# Substitutions in a nanobody against a Salinibacter acetyltransferase

Target, a GCN5-related N-acetyltransferase from Salinibacter (possibly one domain of it): MTRQELNDEIEHLAKEVLPERAQQENYPVHFDHCFLRIAYDATVGGKWDESIDRPFKDNASTDQLETAKQRLEQMVEDPDLCHRLNEKSLEYR

Starting nanobody, numbered sequentially rather than by an antibody scheme: QVQLQESGGGLVQPGGSLRLSCAASGTTSRINDMGWYRQAPGKERELVASIEIRNLTYYAESVEGRFTISRDNVKNTLYLQMNSLKPEDTAMYYCRDGRSSSWGQGTQVTVSS

Modelled complex:
């Protein structure tokens, strides 16, 4: 997939899919930027903007974008994973 | 059922300050992620600031350093302290509860000389 296609899918998952799921299931967060923080931190294994310049969409590698997309997709299907990843994200901060 | 009531808007000169309040009722939940949005005429509603569990905060780049979000869990009230206001901050400001997806009715902020 191209960088643009990956970023479009990431935006769709964070702005549309996950917030809608979070109204129906028990998720730890409900805003798009929160889901992005969780996915980005999980991708780098730390506070993401300490290793990648803002914005992530422009400065992450294509492999990192693919991993971030995969984490968002996994969180759609697994609210408990979202809880665990959020706890680790908060620990980095 | 969460109900949200915003207050604290008004007319202020550039460089001035306002403090918005959002009183939440109908919930005893301890875990809150809440946010402030704004909508200027002819524009889409945009996120201005949010606060989540363990008080992690987020600010839109256009307001960072000037606005401060906070909450009082005893009063179930969310605040937005707005300093160094600019005409570009003129908008209807809305409180949102993330969990219930509830919105308040909004409070108008107008920055004009």

Every structure and binding outcome here was predicted, and none was measured.

## Design 1: G35E and S50V

The starting nanobody was the first parent. Its Gly35 in CDR1 grazed target Phe31, while Ser50 in CDR2 rested against that ring and hydrogen-bonded to target His33. The substitutions brought a large predicted loss, with no reliable pose. A carboxylate may be poorly accommodated beside the ring, and valine has no hydroxyl to offer the histidine.

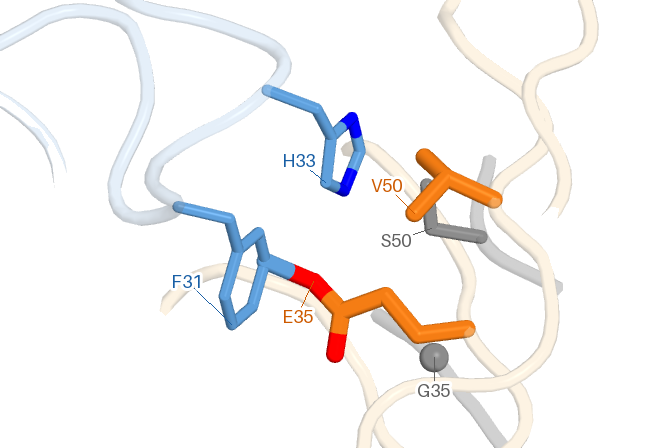
G35E and S50V near target Phe31 and His33, with old side chains gray, new ones orange and target residues blue. The close-ups each come from a single predicted structure, whose polar contacts are dashed; the text goes by what most predictions agree on, which may be fewer bonds.

## Design 2: S50F, L56D and G98K

Besides Ser50, this design replaced CDR2's Leu56, which lay against target Arg37, Leu90 and Arg93, and CDR3's Gly98, which brushed target His30 and Phe31. The modelled interaction got much weaker and its pose uncertain. Crowding at 50 or 98, or lost nonpolar contact at 56, could each have contributed.

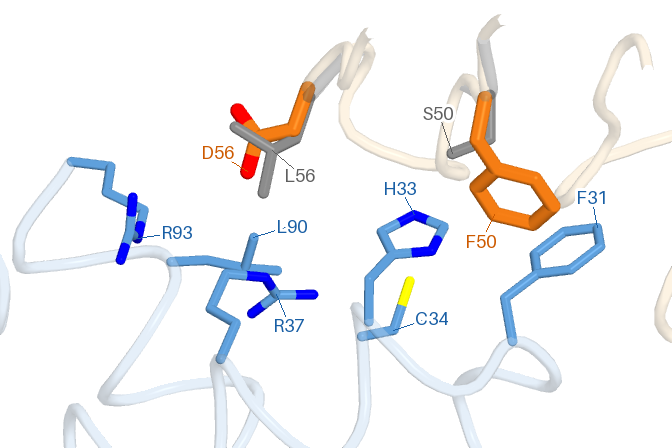
S50F and L56D, laid onto the parent's pose, with target Phe31, His33, Arg37, Leu90 and Arg93.

## Design 3: S50D and G98R

Ser50 and Gly98, both neighbors of target Phe31, received charged side chains. This was computed to be highly unfavorable, and no dependable pose emerged. Burying charge near an aromatic surface may have cost too much.

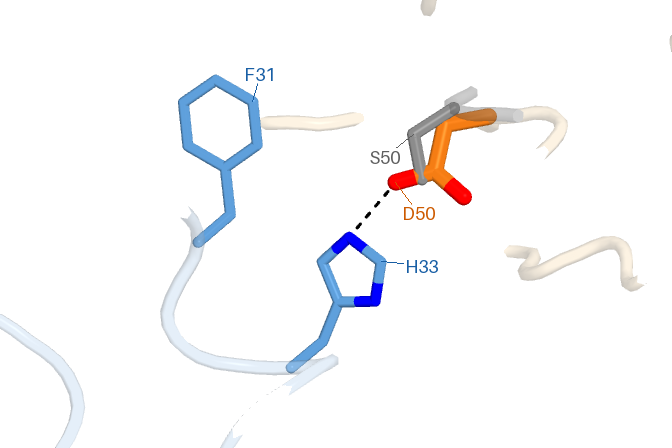
S50D beside target Phe31 and His33.

## Design 4: S50G, L56F and Y58W

Ser50 was trimmed, while Leu56 and CDR2's Tyr58, which leaned on target His33, were enlarged. The combination was predicted to weaken binding. Phe56 and Trp58 reached the same partners as before, but Gly50 made no lasting contact, suggesting that the serine supplied something extra bulk did not replace.

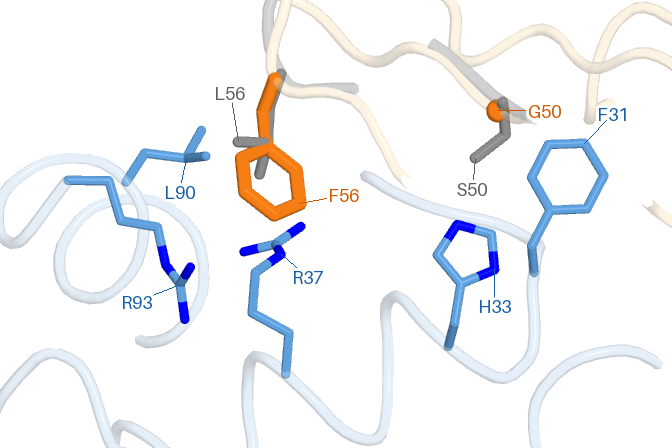
S50G and L56F with target Phe31, His33, Arg37, Leu90 and Arg93.

## Design 5: R99L and S101R

In CDR3, Arg99 lay against target His30, and Ser101 touched and hydrogen-bonded to target Gln23. Replacing both gave a predicted gain, and this design became the parent. Leu99 kept the His30 contact, Arg101 spanned target Pro19 and Gln23, and the binder's Ser100 backbone now bonded to Gln23. Broader coverage of this target helix may have helped, though neither substitution was isolated.

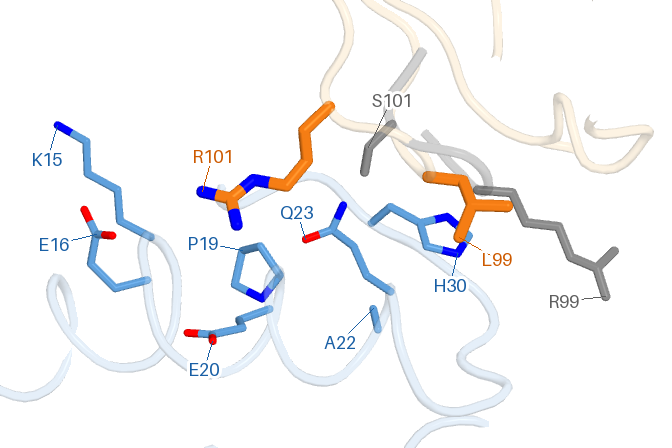
R99L and S101R with target Pro19, Gln23 and His30.

## Design 6: R30H and G98W

CDR1's Arg30 had no persistent partner, and Gly98 only skimmed target His30 and Phe31. Changing them was predicted to be very harmful and left the pose unresolved. As with lysine and arginine earlier, position 98 may have lacked room for the side chain.

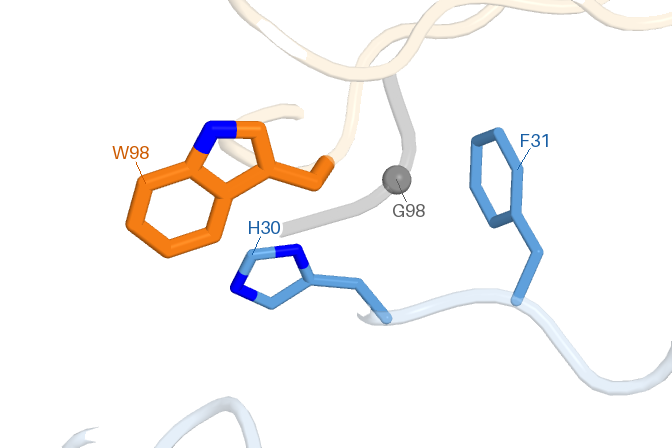
G98W beside target His30 and Phe31.

## Design 7: N32F and R101K

CDR1's Asn32 grazed target His30, and Arg101 covered target Pro19 and Gln23. With these substitutions the modelled interaction got weaker. Phe32 found no stable partner, while Lys101 kept Gln23 but traded Pro19 for a salt bridge with target Glu20. Exposed salt bridges compete with water, so this one may have repaid little.

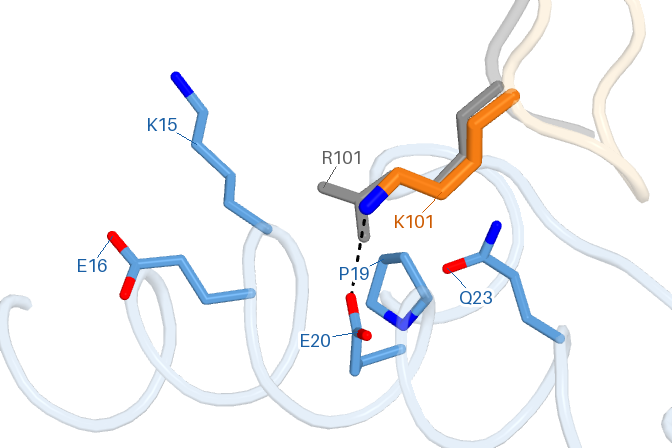
R101K with target Pro19, Glu20 and Gln23.

## Design 8: S50R, E52Y and L56F

Three CDR2 contacts were involved: Ser50's hydrogen bond to target His33, Glu52's salt bridge with target Arg37, and Leu56's packing against target Arg37 and Leu90. A large predicted loss followed. The nanobody docked differently, with Arg50 pairing with target Glu20, Tyr52 meeting target Val17 and Arg21, and Phe56 meeting target Arg21 and Glu77. The bulkier loop probably no longer suited its original site.

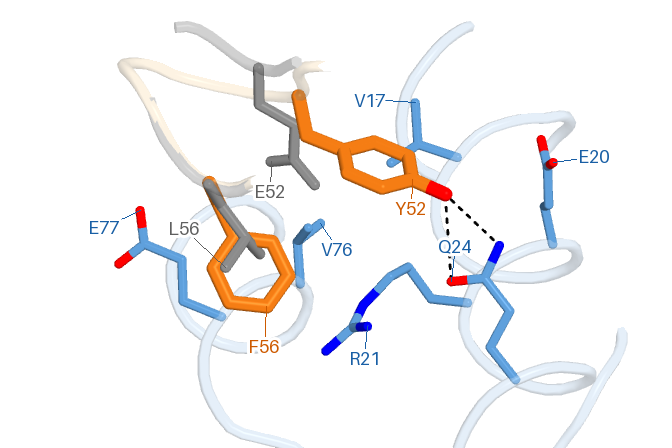
E52Y and L56F, with the parent laid onto the variant's pose, near target Val17, Arg21 and Glu77.

## Design 9: I53W and L56N

CDR2's Ile53 was only just in reach of target Pro28, and Leu56 rested on target Arg37 and Leu90. The pair was predicted to strengthen binding and was carried forward. Trp53 still only grazed Pro28, and Asn56 kept just Leu90, so their own contacts do not explain the result. A slight reseating may have mattered: Glu52 gained target Val29, Leu99's backbone bonded to target Gln23, and Ser50 gained target Phe31 as framework Tyr37 lost it.

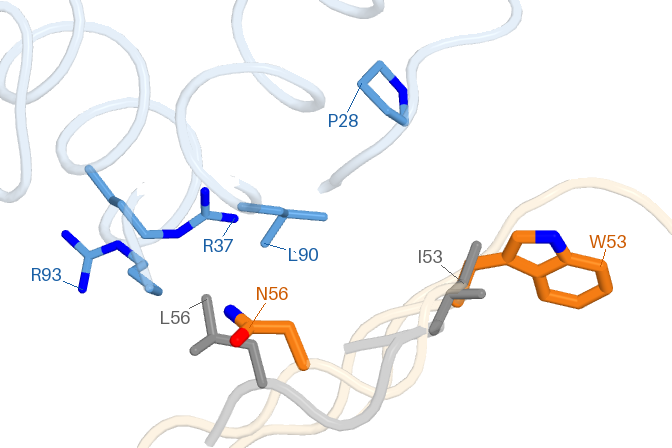
I53W and L56N with target Pro28, Arg37, Leu90 and Arg93.

## Design 10: G35A, N55G and N56L

Gly35 hardly reached target Phe31, CDR2's Asn55 had no regular partner, and Asn56 touched target Leu90. The modelled interaction got stronger, making this the parent. Ala35 packed against Phe31, which Ser50 no longer did, and the restored Leu56 again covered target Arg37, Leu90 and Arg93. A methyl group plausibly filled a small gap, while leucine suited both Leu90 and the arginines' hydrocarbon stems. Gly55 stayed off the target, and the individual contributions are unknown.

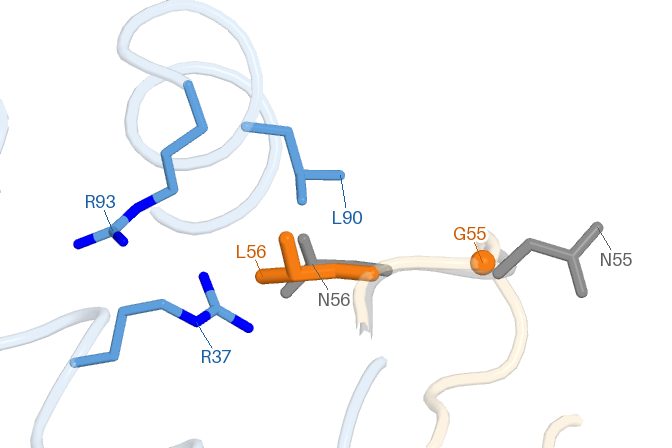
N55G and N56L with target Arg37, Leu90 and Arg93.

## Design 11: D33E and L99R

CDR1's Asp33 touched target Val29 and Phe31 and bonded to the backbone of target His30. Leu99 lay on that histidine, its backbone bonded to target Gln23. The substitutions were computed to be unfavorable. Glu33 added His30 contacts, but Arg99 lacked the Gln23 bond. The binder's Arg30 also lost hydrogen bonds that, in the parent, reached the backbone of target Ala22, Gln23 and Glu25. A local gain may thus have displaced neighboring anchors.

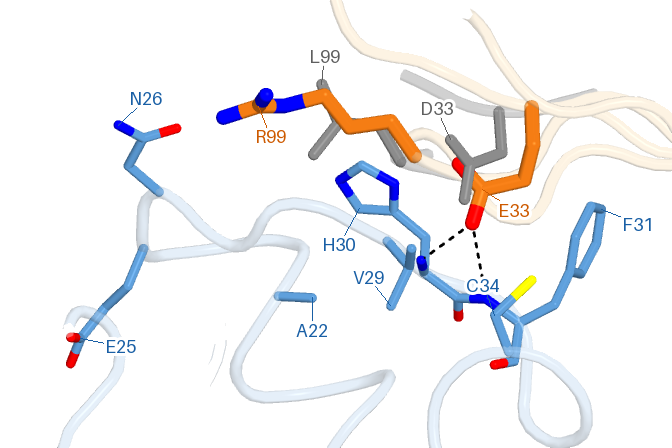
D33E and L99R with target Ala22, Glu25, Val29, His30 and Phe31.

## Design 12: R54Y and S100Y

CDR2's Arg54 formed a salt bridge with target Glu87 and touched target Leu90, while Ser100's backbone bonded to target Gln23. Two tyrosines were predicted to weaken binding sharply. Tyr54 lay against target Pro28 instead, Tyr100 only brushed Gln23, and the binder's Ile31 lost its backbone bond to target His30. The rings apparently could not replace these polar links.

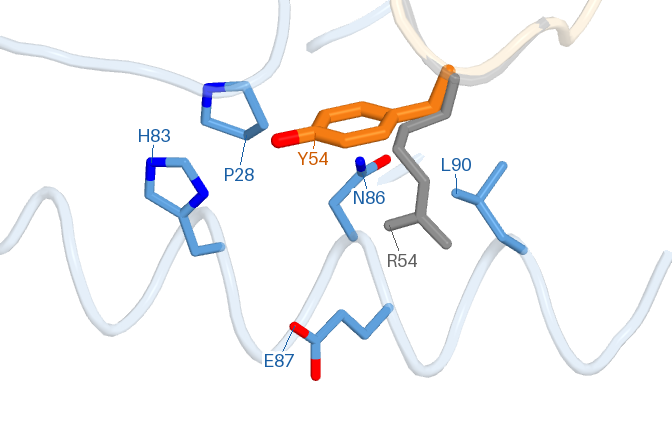
R54Y with target Pro28, Glu87 and Leu90.

## Design 13: R30H, E52F and Y58N

Arg30 held the target backbone, Tyr58 leaned on target His33, and Glu52 touched target Val29 and Cys34 while pairing with target Arg37. Replacing all three was computed to be strongly unfavorable, with no credible pose. Histidine lacks arginine's reach, phenylalanine has no charge and asparagine has no ring, so several anchors probably went at once.

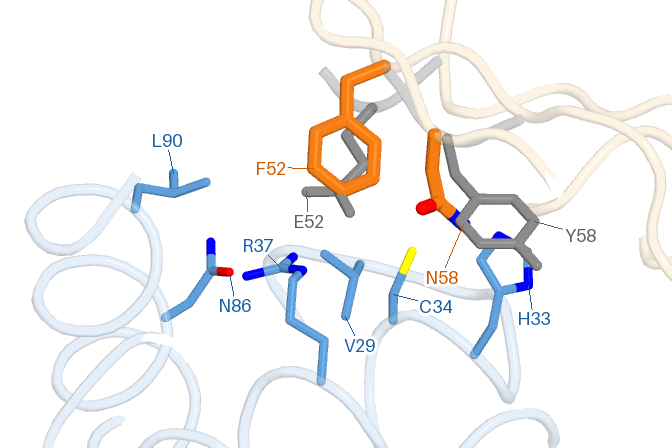
E52F and Y58N with target Val29, His33, Cys34 and Arg37.

## Design 14: N32Y and E52D

Asn32 skimmed target His30, and Glu52 bridged to target Arg37. The outcome was a large predicted loss. Tyr32 packed against His30, but Asp52 had no lasting contact and the binder's Arg30 let go of the target backbone. Aspartate kept the charge yet was probably too short to use it.

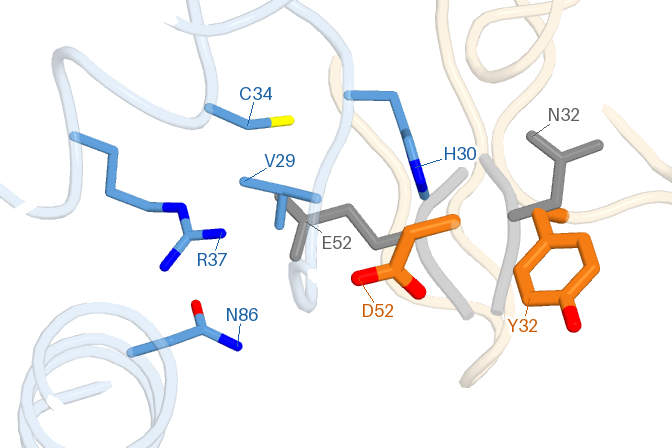
N32Y and E52D with target Val29, His30, Cys34 and Arg37.

## Design 15: D33G, A35D and S100I

Asp33 gripped the target loop from Val29 to Phe31, Ala35 touched Phe31, and Ser100's backbone bonded to target Gln23. The modelled interaction became far weaker, without a trustworthy pose. Gly33 lacked a side chain for that grip, and Asp35, like Glu35 earlier, would have put charge against the ring.

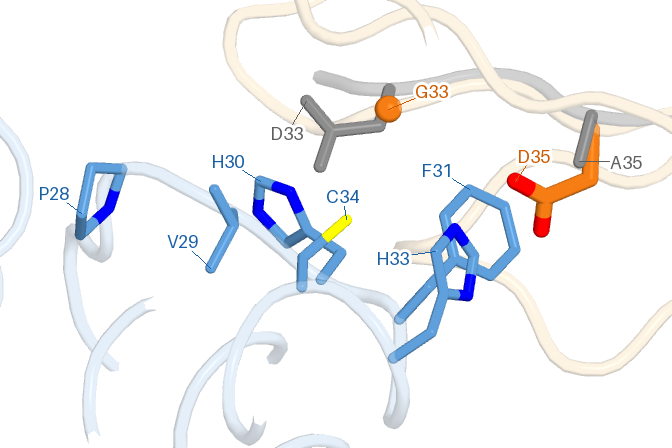
D33G and A35D, laid onto the parent's pose, with target Val29, His30 and Phe31.

## Design 16: D33E and S50Q

Asp33, bonded to the backbone of target His30, and Ser50, bonded to target His33, were both lengthened. This was predicted to be very harmful. Glu33 made extra hydrogen bonds, but Gln50 traded the His33 bond for contact with target Phe31, and the binder's Arg30 lost its hold. Longer side chains may have pushed the surfaces out of register.

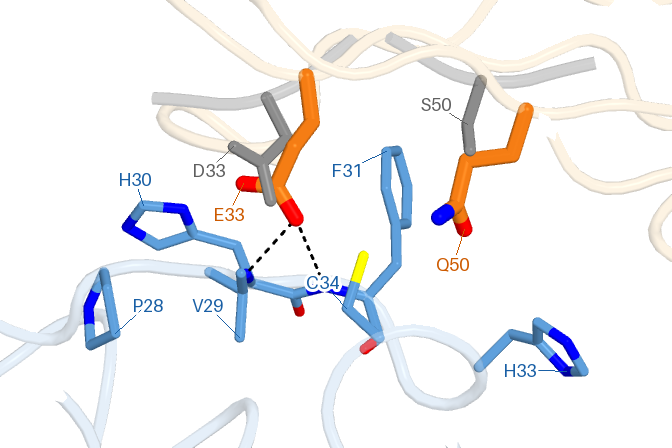
D33E and S50Q with target Val29, His30, Phe31 and His33.

## Design 17: M34W and S50L

CDR1's Met34 was marginally in touch with target Phe31, and Ser50 bonded to target His33. Together the substitutions were predicted to weaken binding greatly. Trp34 added no contact, while Leu50 packed against target Phe31 and Cys34. That packing seemingly did not repay the lost His33 bond and the binder's Arg30 again releasing the target backbone.

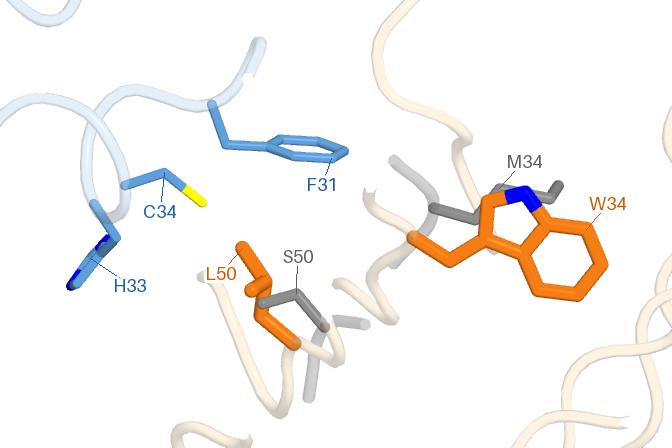
M34W and S50L with target Phe31, His33 and Cys34.

## Design 18: E52I and L56V

Glu52 and Leu56 both met target Arg37, with Leu56 also covering target Leu90 and Arg93. A large predicted loss resulted. Both replacements touched only Leu90, and the binder's Arg30 lost its bonds. Short, branched side chains probably lacked the reach, and at 52 the charge, to engage the arginines.

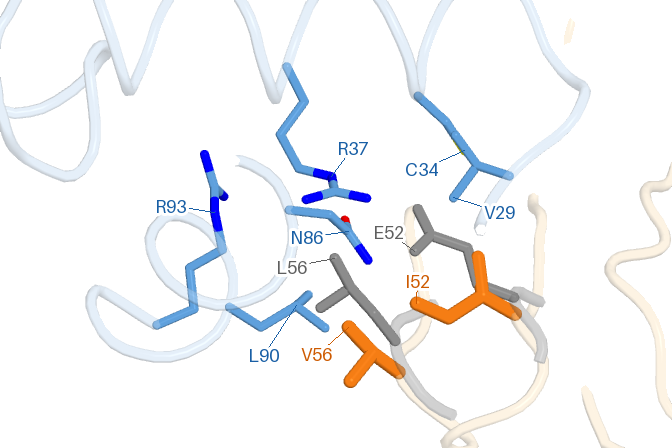
E52I and L56V with target Arg37, Leu90 and Arg93.

## The best design

Design 10 was the best overall, carrying G35A, I53W, N55G, R99L and S101R. Its interface was modelled with confidence, and it showed a large predicted gain over the start.

Final sequence: QVQLQESGGGLVQPGGSLRLSCAASGTTSRINDMAWYRQAPGKERELVASIEWRGLTYYAESVEGRFTISRDNVKNTLYLQMNSLKPEDTAMYYCRDGLSRSWGQGTQVTVSS

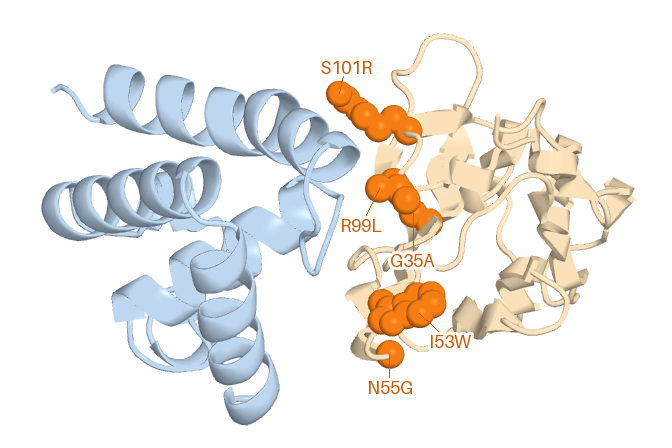
The final complex, with the target pale blue, the binder pale orange and side chains that differ from the start as orange spheres.

## What this target wants from a binder

Because substitutions came in groups, these preferences are inferences. Around target Val29, His30, Phe31 and His33, the predictions favor a compact fit: Asp33 bonding to the backbone, a small nonpolar Ala35, a hydrogen-bonding Ser50, and Gly98. Ile31, Leu47, Tyr58 and Arg96 supply the surrounding packing.

On one flank, they favor a long acid at 52 for target Arg37, arginine at 54 for target Glu87, and leucine at 56 across target Arg37, Leu90 and Arg93. On the other, they favor Arg30 reaching the target backbone, with Leu99, Ser100 and Arg101 settled around target Gln23.

The predictions argue against acids at 35, large side chains at 98, and replacing Ser50 or Glu52. They also disfavor extra contacts gained at the expense of Arg30's hydrogen bonds.